# Editing an antibody Fv against a DUF4286 protein

Target, a DUF4286 domain-containing protein from Cytophagales: MVVYNVTMNVDSGIEKDWFQWMKDIHIKNVIETGYFVDCKVFQLISDEPQGTTYAFQYFADAYEDVLKYQEEHGARLQMEVVSRYGDKVMSFRTMLEQVHQHIG

Starting Fv: VH: QVQLVQSGAEVKKPGASVKVSCKASGYIPANLKIHWVRQAPGQGLEWMGYIQLPPGYAKYNEKFRGKATMTSDTSASTAYMELSSLRSDDTAVYYCARYGYRTRAFEYWGQGTTVTVSS VL: DIVMTQSPSTLSASVGDRVTITCKASQDIYFYLAWYQQKPGKAPKLLISDAENLESGVPSRFSGSGSGTEFTLTISSLQPDDFATYFCQQSRRYPYTFGQGTKLEIK

The two are predicted to dock like this:
Amino acid sequence: MVVYNVTMNVDSGIEKDWFQWMKDIHIKNVIETGYFVDCKVFQLISDEPQGTTYAFQYFADAYEDVLKYQEEHGARLQMEVVSRYGDKVMSFRTMLEQVHQHIG
Amino acid sequence: QVQLVQSGAEVKKPGASVKVSCKASGYIPANLKIHWVRQAPGQGLEWMGYIQLPPGYAKYNEKFRGKATMTSDTSASTAYMELSSLRSDDTAVYYCARYGYRTRAFEYWGQGTTVTVSS
Amino acid sequence: DIVMTQSPSTLSASVGDRVTITCKASQDIYFYLAWYQQKPGKAPKLLISDAENLESGVPSRFSGSGSGTEFTLTISSLQPDDFATYFCQQSRRYPYTFGQGTKLEIK
Repeated sequence: MVVYNVTMNVDSGIEKDWFQWMKDIHIKNVIETGYFVDCKVFQLISDEPQGTTYAFQYFADAYEDVLKYQEEHGARLQMEVVSRYGDKVMSFRTMLEQVHQHIG
Repeated sequence: QVQLVQSGAEVKKPGASVKVSCKASGYIPANLKIHWVRQAPGQGLEWMGYIQLPPGYAKYNEKFRGKATMTSDTSASTAYMELSSLRSDDTAVYYCARYGYRTRAFEYWGQGTTVTVSS
Repeated sequence: DIVMTQSPSTLSASVGDRVTITCKASQDIYFYLAWYQQKPGKAPKLLISDAENLESGVPSRFSGSGSGTEFTLTISSLQPDDFATYFCQQSRRYPYTFGQGTKLEIK
């Protein structure tokens, strides 16, 4: 299990519009590429002075699926966000591999 | 009831080709992946790859690239695997299986299709 | 490719015995290991996922343990229905790979 984690810092002035568009359009477009099986969205709990930070966690079966997504769709789907919101949304990307699971 | 139903046994001569089908029924997830696994007589299991329905994306184990071609019919929830230029060492049972992202394992298996290549 | 090695290749045991099958991975696979049972003429059946998670409908006498590169399947009290071949499989990296199998024979 690999998580393609997209961290987005969003200007407060556009946050509501951006989040609705993310839920209705962008996340669906990412999932429809077929490389991810699920997406979980988290908001960073902090006293940030600039905007609100969200983590979009896209779950893939293997890290090669994430590499293929980036090769085939990454630039296009990143531009989807950039063309709509410009510098009011800043993004950072990491890949996380699940190395342990404890069931309580 | 998730079920995977495969096409019947095939007997082929060397050099021929064969196309095996795998129809999924019951609960069908939006991003259905059908995997293919080979078992030669008296041997273990070998993962061959998968096809995703939709959009028809296939991932191959490189060992079988050029031998196997995976295709699909999304409207019928059916995956196909064609084996080309058959040789006697292609004699095996070919399973389709559905991979579960929660289990990270093959949760459901077809009944298997026996392909026999003999002169 | 990640090589999965099972031992023993064949195991003979009596009804009521405790049996253990070992699976070793050539690389760290964390917890990405499944166990399957296959009876003659039948497709494999998933028994255990994520190294230790017993699948629904599988008898509680089956258990899995291990992480990293070494894993075990244990049957605490062997029953006649447990005659089969058992396979481990890793799902950390493509290509997915299986152990060569362990044939469990009941005396």

Binder residues carry H: (heavy) or L: (light), and target residues have no prefix. Numbering is sequential along each chain.

The heavy chain meets target loops around Gly34, Val37 and Asp61. The light chain covers Met1, the stretch from Glu97 to Gln101, and a helix bearing acidic Glu64 and Asp65.

All structures and outcomes are computed, and none is checked by experiment. Each candidate is compared with the template, the best design so far.

## Isoleucine in place of L:Tyr30

With this CDR-L1 edit, predicted binding is about the same. Isoleucine keeps tyrosine's contact with Val99 and adds Glu97, but L:Asp50 loses its hydrogen bond to Gln101, perhaps offsetting the gain. The template stays.

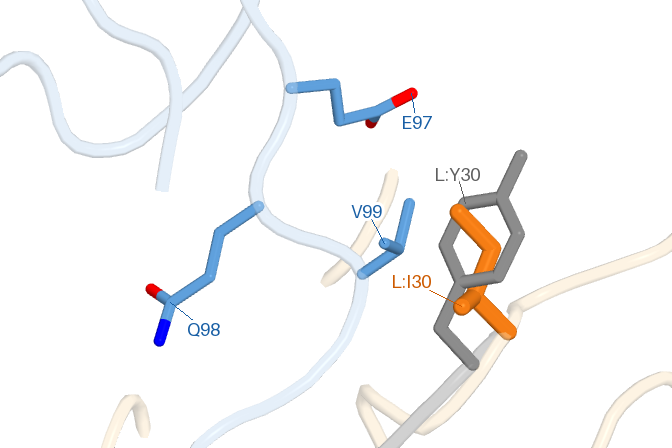
Isoleucine (orange) in place of L:Tyr30 (gray), with target Glu97, Gln98 and Val99 (blue). These views use one predicted model apiece and draw its polar contacts as dashes; the description keeps to bonds found in a majority of the models.

## Valine in place of H:Ala30, lysine in place of H:Pro55, arginine in place of H:Tyr57

This candidate is expected to be a stronger binder and becomes the template. In CDR-H2, lysine hydrogen-bonds to the Glu32 backbone, where proline had no lasting contact. Arginine preserves packing against Tyr35 and adds a bond to the Gly34 backbone. Long, positive donors plausibly suit the carbonyls at this helix end. Position H:30 stays off the target, though no edit can be credited individually.

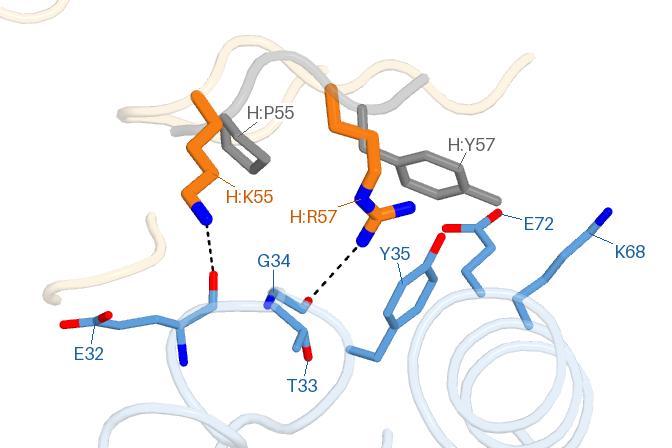
Lysine and arginine in place of H:Pro55 and H:Tyr57, beside target Glu32 through Tyr35.

## Glycine in place of H:Arg57 and L:Asn53, asparagine in place of L:Tyr30

By the model, this combination is far less likely to bind. The glycines give up arginine's hold on Gly34 and Tyr35 and L:Asn53's faint contact with Gln101 and Ile103. L:Asn30 only grazes Glu97 and Val99. Neighbouring CDR-H2 bonds also vanish, suggesting that loop has loosened.

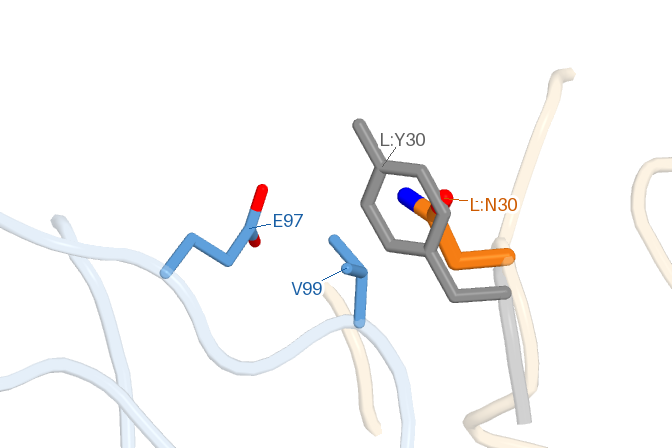
Asparagine in place of L:Tyr30, near target Glu97 and Val99.

## Asparagine in place of L:Tyr94

A weaker binder is expected from this CDR-L3 edit. Tyrosine lies against Ala62, Glu64 and Asp65 and hydrogen-bonds to Asp65, whereas asparagine just brushes Ala62 and Glu64. It seems too short to span the start of this helix.

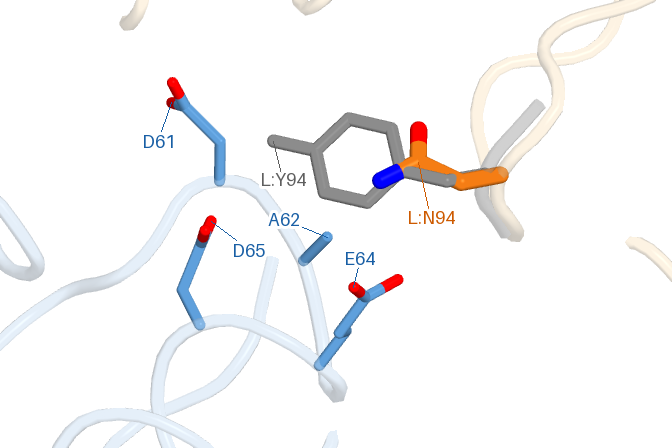
Asparagine in place of L:Tyr94, with target Ala62, Glu64 and Asp65.

## Asparagine in place of H:Tyr101, lysine in place of H:Arg104

These CDR-H3 edits leave the candidate about as likely to bind, by the model, and are not kept. Asparagine retains tyrosine's contact with Val37 but drops Met1 and Asp38. Lysine rests against Met1, where arginine bonded to Gln101. The lost interactions appear dispensable or compensated.

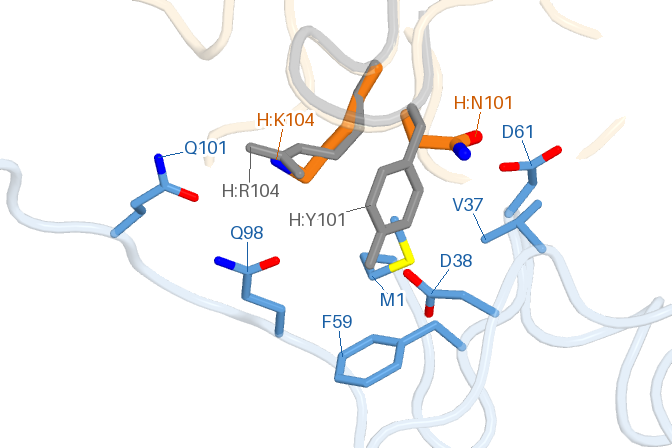
Asparagine and lysine in place of H:Tyr101 and H:Arg104, with target Met1, Val37, Asp38 and Gln101.

## Asparagine in place of L:Phe31

The model makes this candidate less likely to bind. Phenylalanine covers Gln98, Val99 and His100, a loop that asparagine only skims, and H:Arg104 loses its bond to Gln101. A broad, nonpolar face probably fits here better than a small amide.

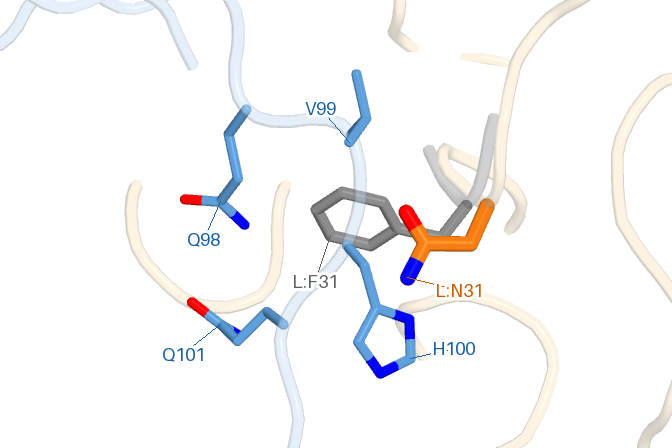
Asparagine in place of L:Phe31, beside target Gln98 through Gln101.

## Arginine in place of H:Tyr50, leucine in place of L:Arg93

This pair is expected to give a much weaker binder. H:Arg50 forms a salt bridge with Asp65, which tyrosine hardly reached. Leucine, however, abandons L:Arg93's salt bridge with Glu97 and its packing against Tyr63, while CDR-H2 loses its bonds to Glu32 and Gly34. The new charge pair apparently cannot cover these losses, and either edit could be responsible.

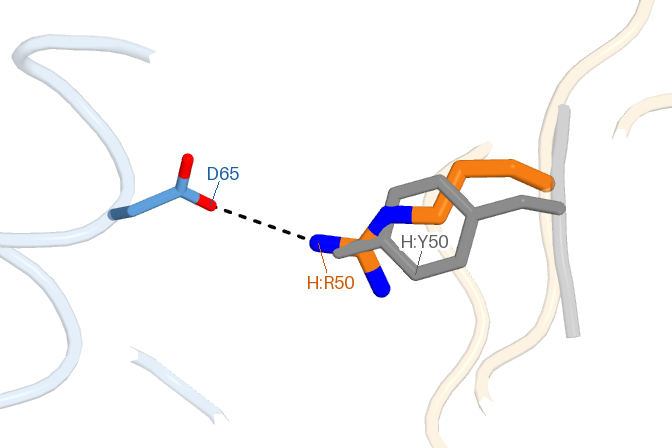
Arginine in place of H:Tyr50, with target Asp65.

## Tryptophan in place of H:Asn31, valine in place of H:Arg57

Binding is less likely, by the model. In CDR-H1, tryptophan trades a hydrogen bond to the Ile31 backbone for contact with Val37. Valine still meets Tyr35, but its side chain cannot bond to Gly34. Other CDR-H2 backbone bonds disappear too, and new bonds to Asp65 seem a poor substitute.

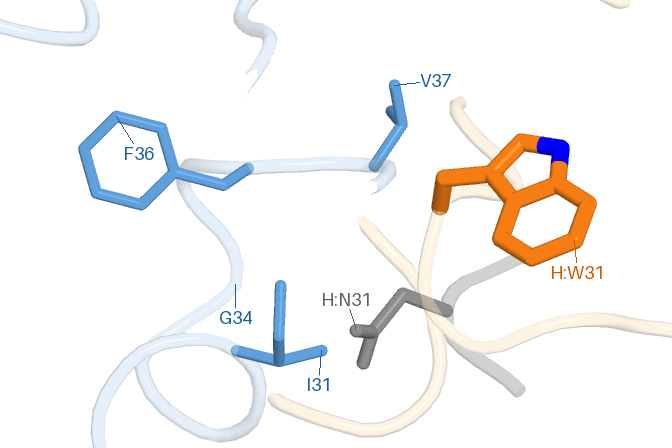
Tryptophan in place of H:Asn31, with target Ile31, Gly34, Phe36 and Val37.

## Leucine in place of H:Gln52

A stronger binder is expected, and leucine joins the template. It sits against Gly34 as glutamine did, without the backbone hydrogen bond. Meanwhile H:Asn31 gains a bond to the Phe36 backbone, H:Lys55 meets Thr33, and H:Arg57 shifts its bond from Gly34 to Thr33. A nonpolar side chain over glycine may let these neighbours settle more favorably.

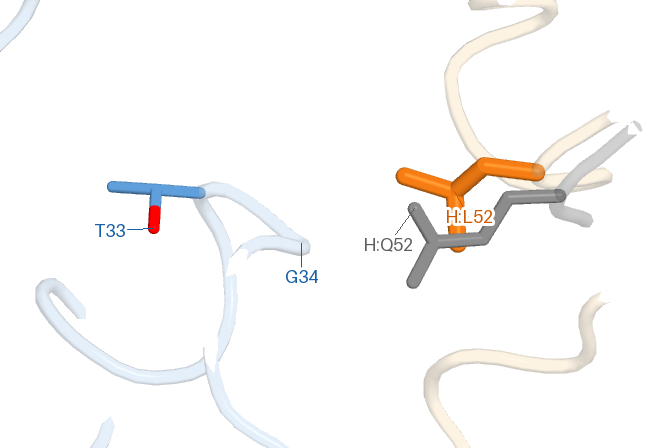
Leucine in place of H:Gln52, beside target Thr33 and Gly34.

## Asparagine in place of H:Arg104, isoleucine in place of L:Tyr30

This candidate is more likely to bind, by the model, and both edits carry forward. Asparagine exchanges arginine's bond to Gln101 for bonds to Gln98 and the Met1 backbone. Isoleucine again adds Glu97 to the Val99 contact. Its neutral result earlier points toward asparagine or the combination, but the template has changed since then.

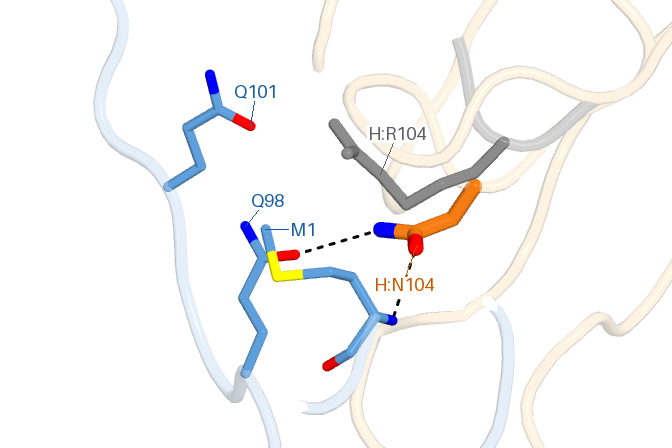
Asparagine in place of H:Arg104, with target Met1, Gln98 and Gln101.

## Phenylalanine in place of H:Tyr99, histidine in place of L:Tyr94, methionine in place of L:Tyr96

The prediction is a much weaker binder. Phenylalanine preserves packing against Asp61. Histidine keeps Ala62 and Glu64 but lets go of Asp65, and methionine loses a marginal contact with Asp61 and Ala62. The H:Lys59 salt bridge to Glu64 also breaks. Poorer coverage of the acidic helix is a plausible cause, though the edits cannot be separated.

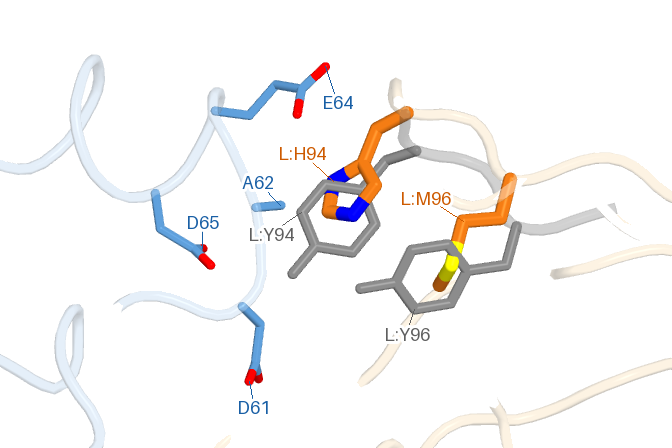
Histidine and methionine in place of L:Tyr94 and L:Tyr96, with target Asp61, Ala62, Glu64 and Asp65.

## Proline in place of H:Lys55, threonine in place of H:Arg57, phenylalanine in place of H:Tyr99

By the model, binding becomes far less likely. Proline and threonine forfeit the backbone bonds from Glu32 through Gly34, and threonine scarcely reaches Tyr35. Phenylalanine again stays against Asp61, so losing the long CDR-H2 donors is the likelier explanation.

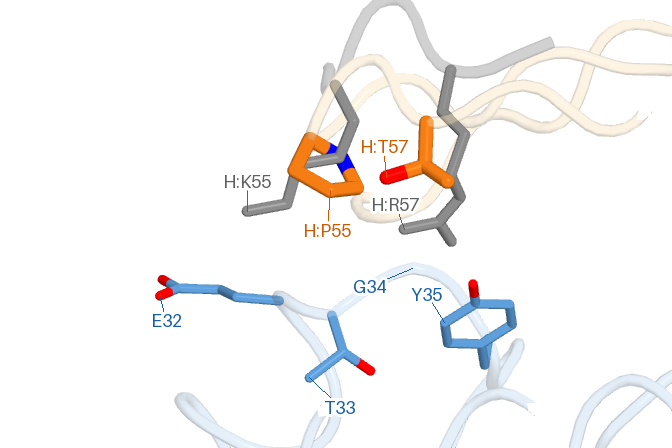
Proline and threonine in place of H:Lys55 and H:Arg57, beside target Glu32 through Tyr35.

## Methionine in place of L:Tyr32, tyrosine in place of L:Arg92

This candidate is expected to be a far weaker binder. In the template, L:Tyr32 bonds to the backbones of Met1 and Gln98, and L:Arg92 pairs with Glu97. The edits remove the hydroxyl and charge involved, but the candidate cannot be placed reliably on the target, so its contacts are unknown.

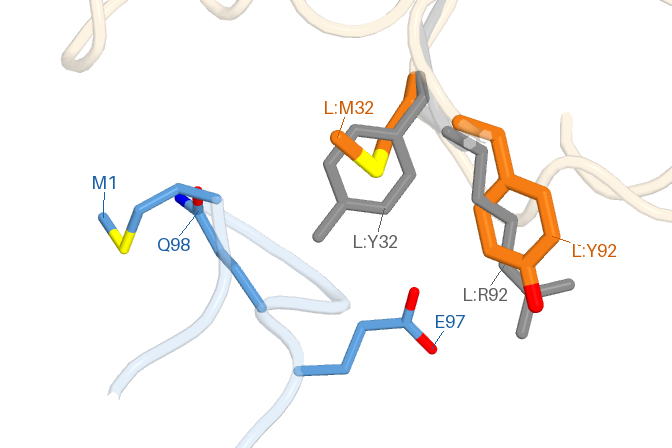
Methionine and tyrosine in place of L:Tyr32 and L:Arg92, overlaid on the template's pose with target Met1, Glu97 and Gln98.

## Histidine in place of H:Lys55

Expected binding is essentially unchanged, and lysine stays. Histidine reproduces both the bond to the Glu32 backbone and the contact with Thr33, although H:Arg57 loses its Gly34 bond. Donating a hydrogen bond may matter more here than carrying a full charge.

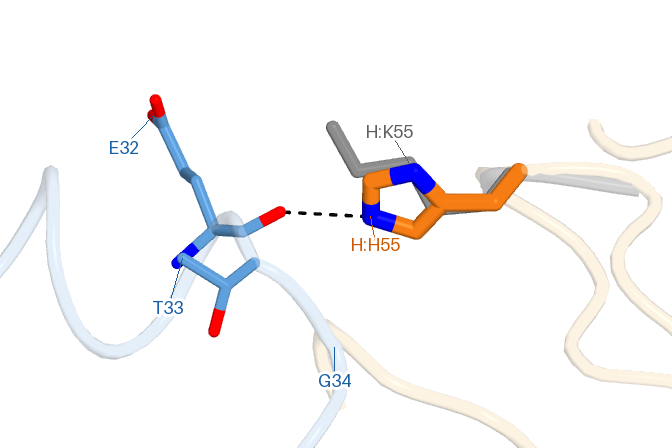
Histidine in place of H:Lys55, with target Glu32, Thr33 and Gly34.

## Tryptophan in place of H:Asn31

Alone, this edit makes binding much less likely, by the model. Asparagine bonds to the Ile31 and Phe36 backbones and touches Gly34, while tryptophan merely leans on Ile31 and Glu32. As in the earlier tryptophan candidate, bulk seems unable to replace a well-placed amide.

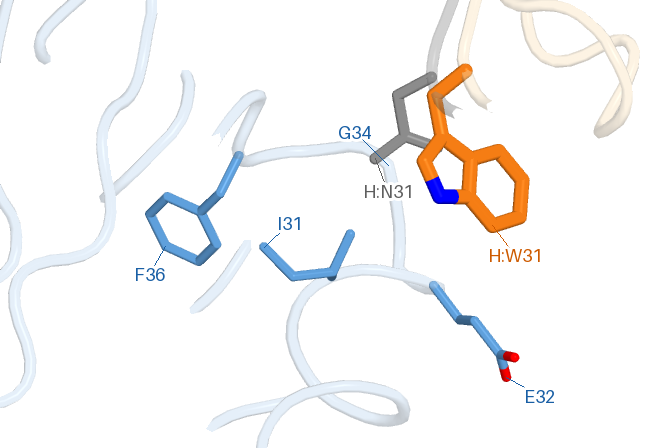
Tryptophan in place of H:Asn31, with target Ile31, Glu32, Gly34 and Phe36.

## Aspartate in place of L:Ile30, glutamate in place of L:Tyr94

A much weaker binder is expected, in a different pose. Aspartate leaves Glu97 and Val99 for a salt bridge with Arg84. Glutamate leaves Ala62, Glu64 and Asp65 and only grazes Lys28. Both edits put negative charge beside target acids in the original pose, so repulsion may drive the move.

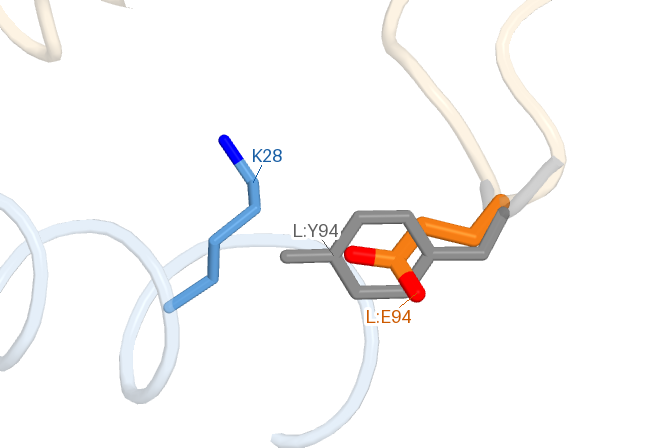
Glutamate in place of L:Tyr94 near target Lys28, with the template overlaid on the new pose.

## The best design

The best design has this sequence: VH: QVQLVQSGAEVKKPGASVKVSCKASGYIPVNLKIHWVRQAPGQGLEWMGYILLPKGRAKYNEKFRGKATMTSDTSASTAYMELSSLRSDDTAVYYCARYGYRTNAFEYWGQGTTVTVSS VL: DIVMTQSPSTLSASVGDRVTITCKASQDIIFYLAWYQQKPGKAPKLLISDAENLESGVPSRFSGSGSGTEFTLTISSLQPDDFATYFCQQSRRYPYTFGQGTKLEIK

It carries H:Val30, H:Leu52, H:Lys55, H:Arg57, H:Asn104 and L:Ile30. Its interface is confidently modelled, and it is expected to be a much stronger binder than the start.

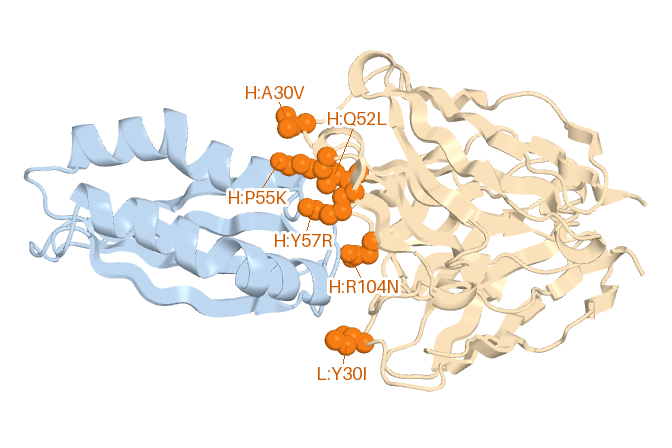
The final complex, with the target pale blue, the binder pale orange and changed side chains as orange spheres.

## What this target wants

Along the target backbone from Ile31 to Phe36, the predictions favor hydrogen-bonding side chains: a compact amide at H:31, lysine or histidine at H:55, and arginine at H:57. Position H:52 is the exception, preferring leucine to glutamine against Gly34.

In the light chain they favor aromatic rings, with L:Tyr94 across the acidic helix and L:Phe31 over Gln98 through His100. Evidence from combined edits also supports L:Arg92 and L:Arg93 beside Glu97, and L:Tyr32 and H:Asn104 bonding to Met1 and Gln98. Position L:30 accepts tyrosine or isoleucine, and H:101 appears tolerant.

The predictions disfavor tryptophan at H:31, short side chains at H:57, small polar replacements for L:Phe31 or L:Tyr94, and acids facing Glu64, Asp65 or Glu97. A new salt bridge is no assurance of stronger predicted binding when established contacts are lost around it.